Engineer: A tyrosine sits among leucines and a valine on the strands of our target, the S4 RNA-binding domain of tyrosine-tRNA ligase from Onion yellows phytoplasma. The binder is an antibody Fv, numbered sequentially along each chain.

The target sequence: ILLVDALVQTKLATSKSEAREFIKDNTIKLFNQKIKSLDFAITKKNTLFDKYVLLKKGKKNNALIVF

The starting design: VH: QVQLVQSGAEVKKPGSSVKVSCKASGGSLSTLYFGWVRQAPGQGLEWVGSVLYVLDITNYARKFQGRVTITADKSSNIAYMELTSLRFEDTAVYYCARTNRDGDSKIIINVNFALEVWGQGTTVTVSS VL: QSALTQPPSASGSPGQSVTISCTGTYNDIGEHNFISWYQQHAGKVPKLMIFEVDERASGVPDRFSGSKSGNTASLTVSGLQAEDEADYYCSSFSLSSLKSVFGGGTKLTVL

In silico complex, binder last:
């Protein structure tokens, strides 16, 4: 899944345009790693235990995605 | 609102086993984070283990690894914690506790792992 | 073993503010915000007060607040009342290990 699409599906962003702005602003983390690439794709290689990722926007907003 | 009701107090001999039950009512046992916490007399809270039911992952504190088993019967809404090879220092009140969020979704928004709902506690006394 | 360090006791007079610290490792405190505080009156079950560093649980008065700086989380109780006399525990959860840990607890006395 593309990071942009994940941000919209998790409601961390309201639109793909907003999602791209959040990525450009360095506000998006996968677990604790900042993601700066607009074309980043989340795959099972990014998961812990082949089961989940934690997506963060800023300090307070997060979503858990289960694969 | 989900409530957790635990089985009654137990008196056990050293070397035996205890199995504490925790029944969820008013909601599903399936939650993001379900934990077991104990408290020895006059002591603090100690994490024993937990389950992330949506992930089907169970974890135990290292000191209990090999002696504790956490299971559930989802159809009856009952979770269990079994502790084997009991010692005097296992004398404690054992609590089940969970997050206040049902969850079987593949996307969980604003996740947290705080134990908001607690059972009443089960006193386990290990005595010869 | 990773453990969260709290002062064993704290005290204050009614109306004052008291801050209880909770110090851990980067992995326990600094890395993430899954940090909670629990209140336990004598003979009672623990009650969640603060989660995610600074969010109050339902029904918790706003005189209870939380914060974090580096590897130290703090619980502040302002406007201290007699009913605040209790034991307070911090806790952290790590997504990388899926394990929790509690602090040793702090007995808060109101004088």
């Amino acid at each position: 899944i593309l990071l942009v699409d994940a941000l919209v599906q998790t409601k961390l962003a309201t639109s793909k345009s907003e999602a791209r702005e959040f990525i450009k602003d360095n506000t998006i983390k996968l677990f604790n790693q900042k993601i700066k690439s607009l074309d980043f794709a989340i795959t099972k290689k990014n998961t812990l235990f082949d089961k989940y990722v934690l997506l963060k926007k800023g300090k307070k907003n997060n979503a858990l995605i289960v694969f | 609102q989900v409530q957790l009701v635990q089985s009654g107090a137990e008196v056990k001999k050293p070397g035996s086993s205890v199995k504490v039950s925790c029944k969820a009512s008013g909601g599903s046992l399936s939650t993001l984070y379900f934990g077991w916490v104990r408290q020895a007399p006059g002591q603090g809270l100690e994490w024993v283990g937990s389950v992330l039911y949506v992930l089907d992952i169970t974890n135990y504190a290292r000191k209990f690894q090999g002696r504790v088993t956490i299971t559930a019967d989802k159809s009856s809404n009952i979770a269990y914690m079994e502790l084997t090879s009991l010692r005097f220092e296992d004398t404690a009140v054992y609590y089940c506790a969970r997050t206040n969020r049902d969850g079987d979704s593949k996307i969980i928004i604003n996740v947290n792992f705080a134990l908001e709902v607690w059972g009443q506690g089960t006193t386990v006394t290990v005595s010869s | 073993q990773s453990a969260l360090t709290q002062p064993p006791s704290a005290s204050g007079s009614p109306g004052q503010s008291v801050t209880i610290s909770c110090t851990g490792t980067y992995n326990d405190i600094g890395e993430h915000n899954f940090i909670s505080w629990y209140q336990q009156h004598a003979g009672k079950v623990p009650k969640l007060m603060i989660f995610e560093v600074d969010e109050r649980a339902s029904g918790v008065p706003d005189r209870f607040s939380g914060s974090k700086s580096g590897n130290t989380a703090s619980l502040t109780v302002s406007g201290l009342q007699a009913e605040d006399e209790a034991d307070y525990y911090c806790s952290s959860f790590s997504l990388s290990s899926l394990k929790s840990v509690f602090g040793g607890g702090t007995k808060l006395t109101v004088l």

Analyst: All structures and binding outcomes here come from computation, and none is measured. At the start, the third heavy-chain loop pairs its backbone with target Asn62, Leu64 and Val66. Leucines from both chains meet that tyrosine, target Tyr52, and light-chain acids form salt bridges with target Lys60. Each step is compared with the parent, the best design so far.

Engineer: What comes of heavy-chain Ser105Tyr, Ile108Met and Val111Tyr with light-chain Glu52Gly?

Analyst: The isoleucine lies against target Leu64 and the valine's backbone bonds to target Asn62, while the other two only graze the target. The step ranks worse, so the parent stays. No reliable pose emerges to explain why.

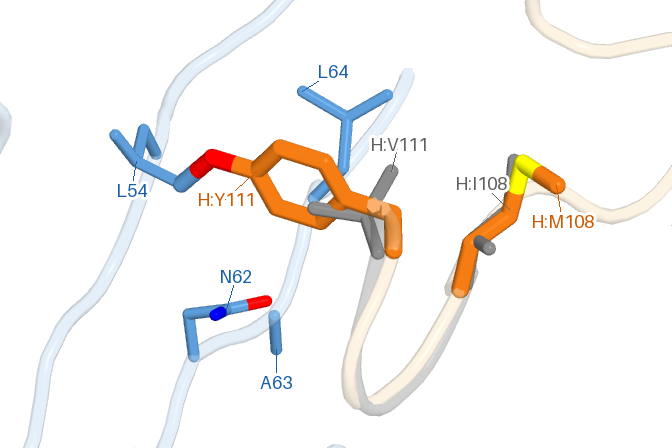
Heavy-chain Val111Tyr and Ile108Met near target Asn62 and Leu64, with old side chains gray, new ones orange and target residues blue. Dashes in these pictures mark polar contacts in a single prediction; the text follows the consensus of the predictions, so the two can differ.

Engineer: And heavy-chain Ile109Asn with light-chain His32Asp?

Analyst: The isoleucine rests on target Thr10 and Lys11, and the histidine brushes target Lys56. The pair is predicted to be helpful and is kept. The asparagine hydrogen-bonds to the backbone of target Thr10, and the aspartate to target Asn32. Light-chain Glu31 trades a bond to that asparagine for a salt bridge with target Lys29. Better polar pairing may explain the gain, though neither swap is isolated.

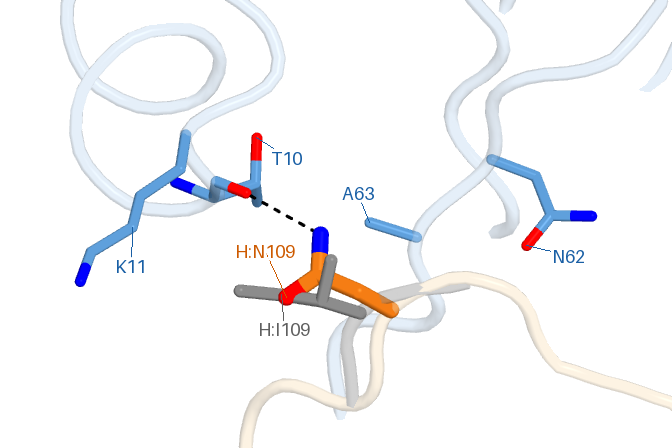
Heavy-chain Ile109Asn beside target Thr10 and Lys11.

Engineer: What about heavy-chain Thr99Asp alone?

Analyst: The threonine has no lasting contact with the target. The swap scores above the parent and is carried forward. The aspartate has none either, so contacts don't explain this.

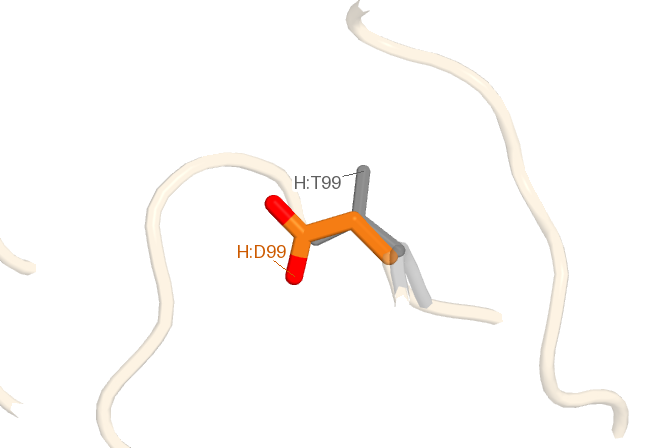
Heavy-chain Thr99Asp, with no target residue close enough to draw.

Engineer: How do heavy-chain Lys106Arg and light-chain Ile29Pro and Asn33Ile fare?

Analyst: Only the lysine engages the target, pairing backbones with Val66 and leaning on it. This design ranks better and becomes the parent. Arginine keeps the backbone bond, while heavy-chain Val111 reaches target Leu64 and light-chain Asp32 gains a salt bridge with target Lys56. The benefit may be indirect, through loop shape.

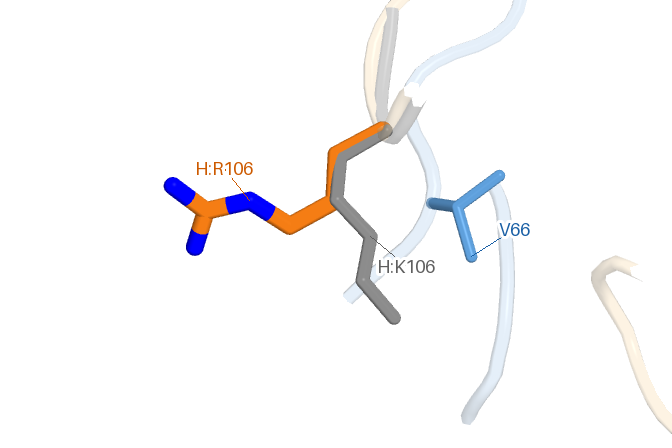
Heavy-chain Lys106Arg beside target Val66.

Engineer: Take heavy-chain Ile108Phe with light-chain Glu31Gly, Ser94Thr and Leu95Ile.

Analyst: The isoleucine touches target Leu64, the glutamate bridges target Lys29 and Lys56, and the leucine covers target Phe31, Tyr52 and Leu54. The serine has no steady partner. The result is expected to be a weaker binder and is dropped. Phenylalanine adds contact with target Val66, but glycine loses the salt bridges and the new isoleucine holds only target Tyr52. Either loss could matter.

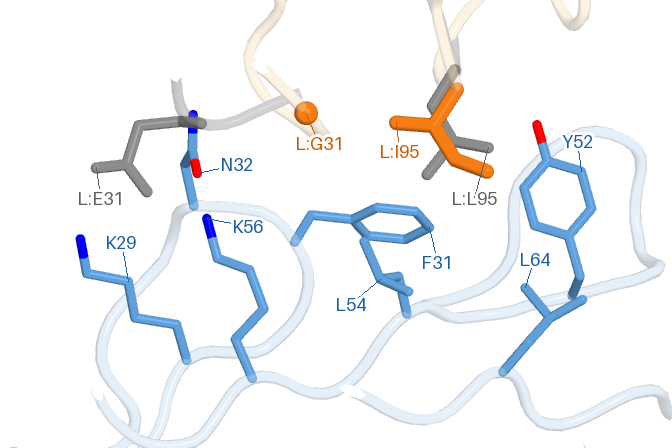
Light-chain Leu95Ile and Glu31Gly near target Lys29, Phe31, Tyr52, Leu54 and Lys56.

Engineer: What does light-chain Leu95Arg do by itself?

Analyst: It replaces the leucine on that same hydrophobic patch and scores far below the parent, which stays. Arginine reaches target Phe31 and Leu54 and bonds to Asn32, but no longer lies against Tyr52. The salt bridge to target Lys56 also goes. A long, charged side chain probably fits this greasy surface poorly.

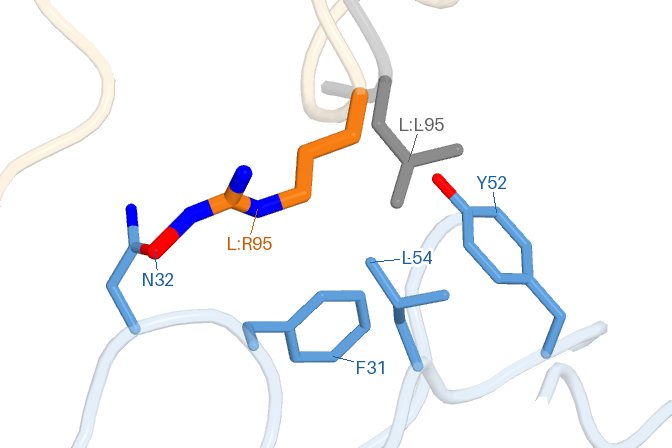
Light-chain Leu95Arg among target Phe31, Asn32, Tyr52 and Leu54.

Engineer: And heavy-chain Leu55Ile and Asn109Asp with light-chain Glu52Val?

Analyst: The leucine sits on target Tyr52 and Val66, the asparagine bonds to target Thr10, and the glutamate skims target Lys60 and Asn62. The step ranks far worse and is discarded. Isoleucine keeps the packing and valine hardly reaches the target, while aspartate loses the Thr10 bond. Its inability to donate a hydrogen bond may contribute, as may the loss of the bridge to target Lys56.

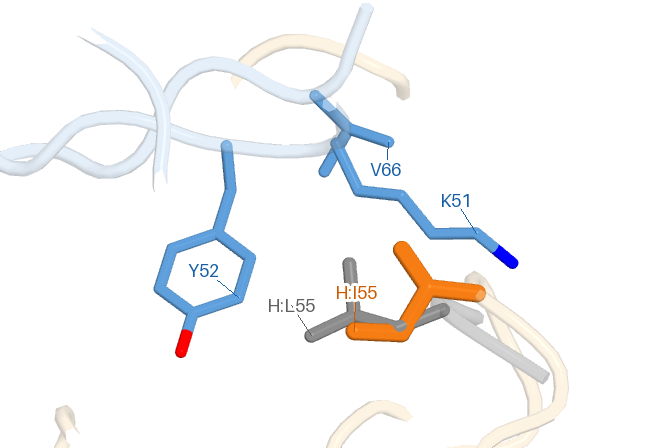
Heavy-chain Leu55Ile beside target Lys51, Tyr52 and Val66.

Engineer: What of heavy-chain Leu55Met and Asn109Tyr with light-chain Asp28Leu and Leu95Phe?

Analyst: Both leucines touch target Tyr52, the asparagine holds target Thr10, and the aspartate has no stable contact. The combination is predicted to be very harmful, so the parent stands. There is no dependable pose to inspect, though disturbing several anchors together is a plausible cause.

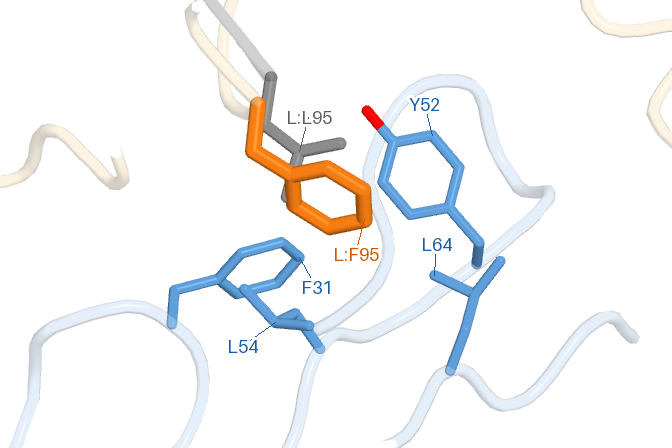
Light-chain Leu95Phe near target Phe31, Tyr52 and Leu54.

Engineer: How about heavy-chain Ser28Thr and Arg106Lys with light-chain Ser96Gln?

Analyst: The heavy-chain serine has no steady contact, the arginine pairs with the backbone of target Val66, and the light-chain serine grazes target Leu48 and Phe49. This scores above the parent and replaces it. The restored lysine leans on Val66 again, and glutamine settles against Leu48. Either added contact might help.

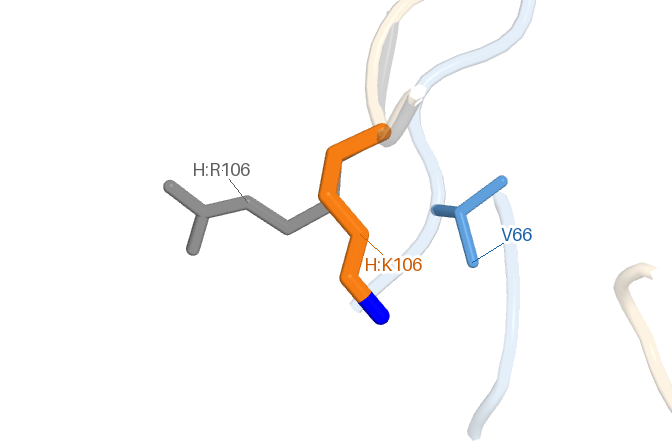
Heavy-chain Arg106Lys beside target Val66.

Engineer: What happens with light-chain Leu95Thr?

Analyst: The leucine still spans target Phe31, Tyr52 and Leu54. The variant is expected to be a much weaker binder and is set aside. Threonine keeps the backbone hydrogen bond to Tyr52 but loses the packing, which suggests that the side chain's hydrophobic fit is what counts here.

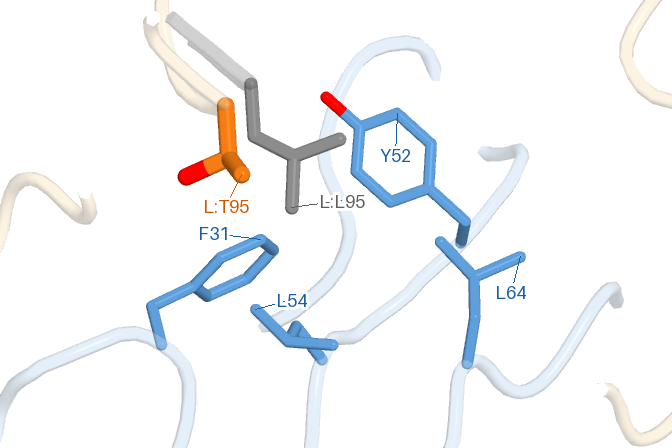
Light-chain Leu95Thr near target Phe31, Tyr52 and Leu54.

Engineer: And heavy-chain Asp56Ser and Asn110Ser with light-chain Leu95Asp?

Analyst: The first two make backbone bonds with target Lys51 and Asn62, respectively, and the leucine covers its patch. The step ranks far worse, leaving the parent in place. The Asn62 bonds survive but the Lys51 bond goes, and the new aspartate lies against only target Leu54. Putting a charge on that patch is probably costly.

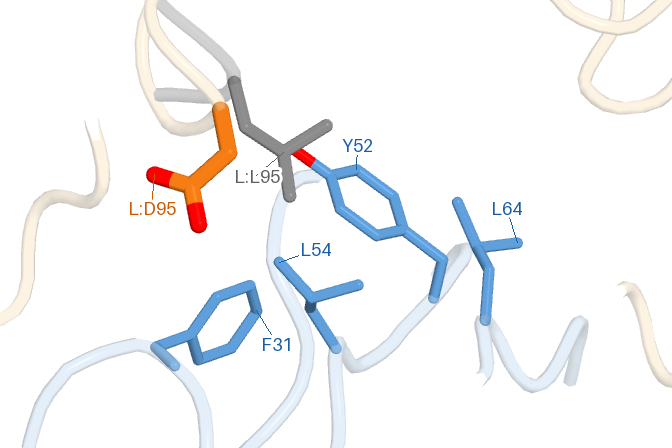
Light-chain Leu95Asp near target Phe31, Tyr52 and Leu54.

Engineer: Consider heavy-chain Leu52Ile and Asp104Ser with light-chain Glu31Tyr and Glu55Asp.

Analyst: Neither heavy-chain residue holds the target. Light-chain Glu31 by now only brushes target Asn32, while light-chain Glu55 bridges target Lys60. The set is predicted to be helpful and makes the new parent. Tyrosine lies on target Phe31 and Leu48 and makes a backbone bond with Asn32, and the shorter acid keeps its bridge. Wider hydrophobic coverage may outweigh a few lost heavy-chain contacts, but no single swap can take the credit.

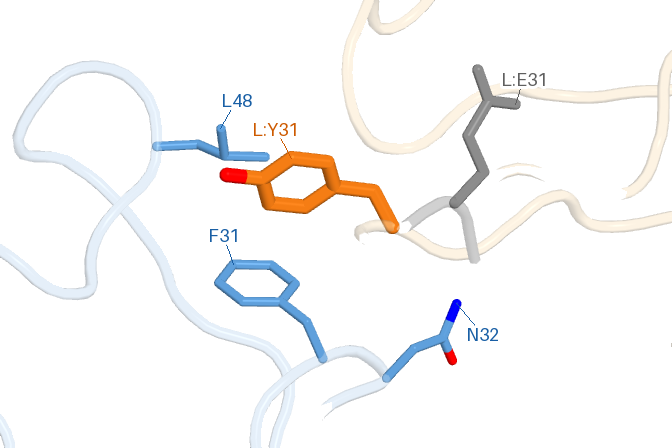
Light-chain Glu31Tyr beside target Phe31, Asn32 and Leu48.

Engineer: What follows from heavy-chain Leu55Tyr with light-chain Asp32Asn?

Analyst: The leucine rests on target Tyr52 and Val66, and the aspartate touches target Leu54 and bridges Lys56. The pair scores far below the parent and is dropped. The pose is too uncertain to read, so crowding by the ring and loss of the charge are only possibilities.

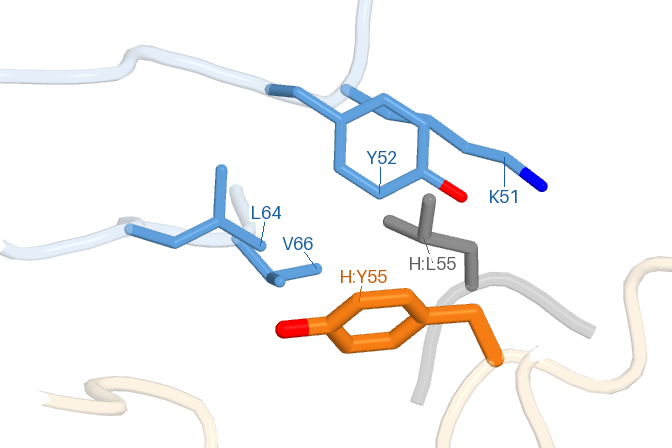
Heavy-chain Leu55Tyr near target Lys51, Tyr52 and Val66.

Engineer: And heavy-chain Ile57Leu with light-chain Gly30Trp and Leu98Arg?

Analyst: The isoleucine skims target Lys51, the glycine skims target Phe31 and Asn32, and the leucine meets target Tyr52. The swaps are predicted to be harmless but no real gain, so the parent stays. Tryptophan pairs backbones with target Asn32 and arginine lies against target Phe49 instead of Tyr52. Gains and losses may cancel.

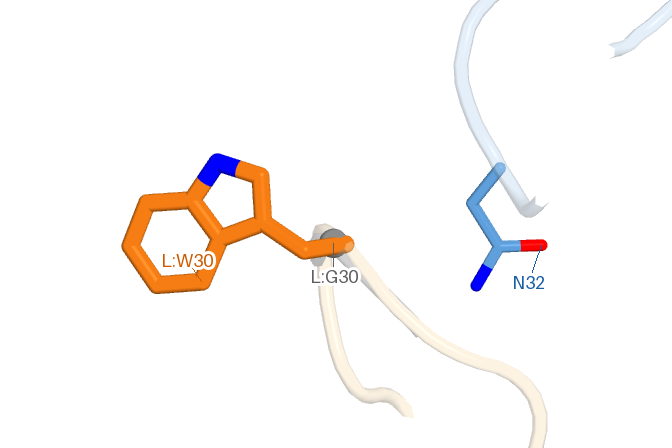
Light-chain Gly30Trp beside target Asn32.

Engineer: How does heavy-chain Ile108Ser with light-chain Asp28Asn do?

Analyst: The old residues make backbone bonds with target Leu64 and Asn32, respectively. This ranks worse and isn't kept. Serine preserves its bond, while the asparagine loses contact. That loss may matter, or serine may support the strand shape less well.

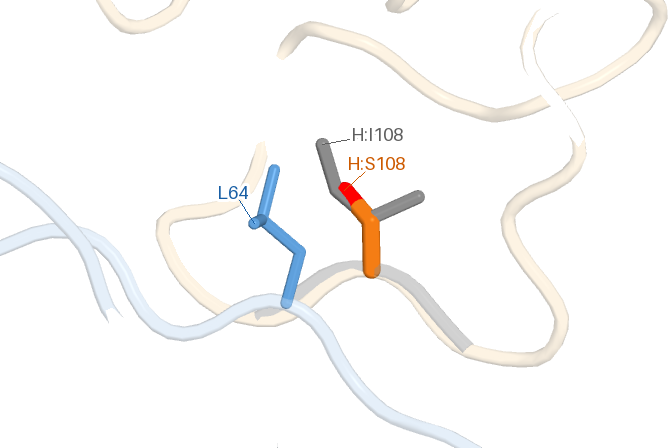
Heavy-chain Ile108Ser beside target Leu64.

Engineer: What about heavy-chain Ile57Leu with light-chain Asp54Tyr and Asp55Asn?

Analyst: The isoleucine just reaches target Lys51, and both aspartates bridge target Lys60. A much weaker binder is expected, and the parent stands. Leucine gains packing on target Phe49 and Lys51, but both light-chain replacements let go of the target. Since the leucine swap also appears in a neutral step, the lost charges are the likelier cause.

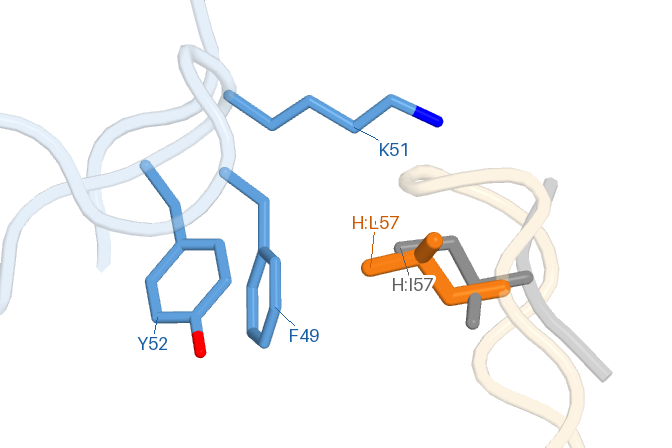
Heavy-chain Ile57Leu near target Phe49, Lys51 and Tyr52.

Engineer: And heavy-chain Asp56Asn with light-chain Asp32Asn and Asp55Val?

Analyst: The heavy-chain acid grazes target Lys51, and the light-chain acids bridge target Lys56 and Lys60. The design scores far below the parent and is discarded. Neither asparagine holds a contact, and valine touches Lys60 without a salt bridge. Lost charge pairing again seems responsible.

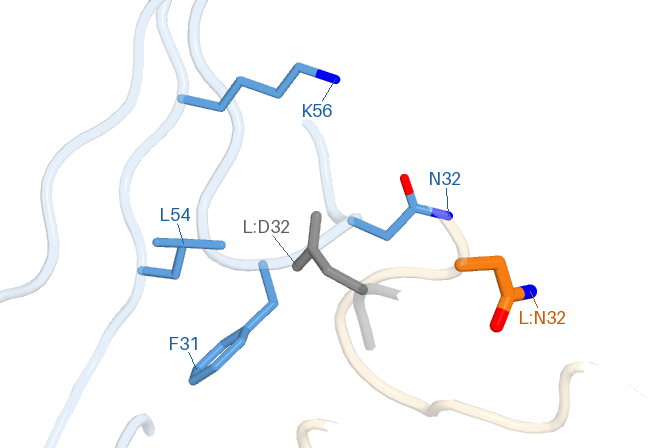
Light-chain Asp32Asn near target Asn32, Leu54 and Lys56.

Engineer: Which design is best overall?

Analyst: The parent made in the light-chain Glu31Tyr step, which ranks far better than the start and has a confidently predicted interface. It carries heavy-chain Ser28Thr, Leu52Ile, Thr99Asp, Asp104Ser and Ile109Asn, and light-chain Ile29Pro, Glu31Tyr, His32Asp, Asn33Ile, Glu55Asp and Ser96Gln.

Its sequence: VH: QVQLVQSGAEVKKPGSSVKVSCKASGGTLSTLYFGWVRQAPGQGLEWVGSVIYVLDITNYARKFQGRVTITADKSSNIAYMELTSLRFEDTAVYYCARDNRDGSSKIINNVNFALEVWGQGTTVTVSS VL: QSALTQPPSASGSPGQSVTISCTGTYNDPGYDIFISWYQQHAGKVPKLMIFEVDDRASGVPDRFSGSKSGNTASLTVSGLQAEDEADYYCSSFSLQSLKSVFGGGTKLTVL

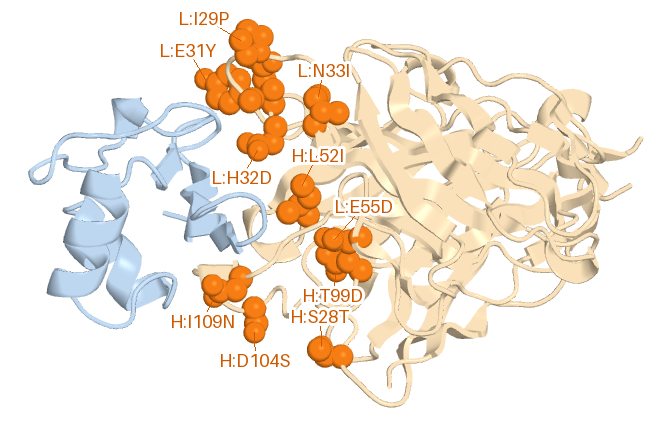
The final complex, with the target pale blue, the binder pale orange and side chains that differ from the start as orange spheres.

Engineer: So what does this target want from a binder?

Analyst: The predictions most clearly favor light-chain Leu95 on target Phe31, Tyr52 and Leu54. Arginine or threonine alone ranks far worse there, and every combination replacing it also loses.

The other interface evidence comes from grouped swaps. It favors acids at light-chain 32, 54 and 55 facing target Lys56 and Lys60, heavy-chain Leu55 against target Tyr52 and Val66, and light-chain Tyr31 and Gln96 reaching target Leu48. It also favors keeping heavy-chain 106 to 110 paired with the target's strand, with isoleucine at 108 and an asparagine at 109 bonding to target Thr10.

On these predictions, avoid neutralizing those acids or changing the size, branching or polarity of the two anchoring leucines.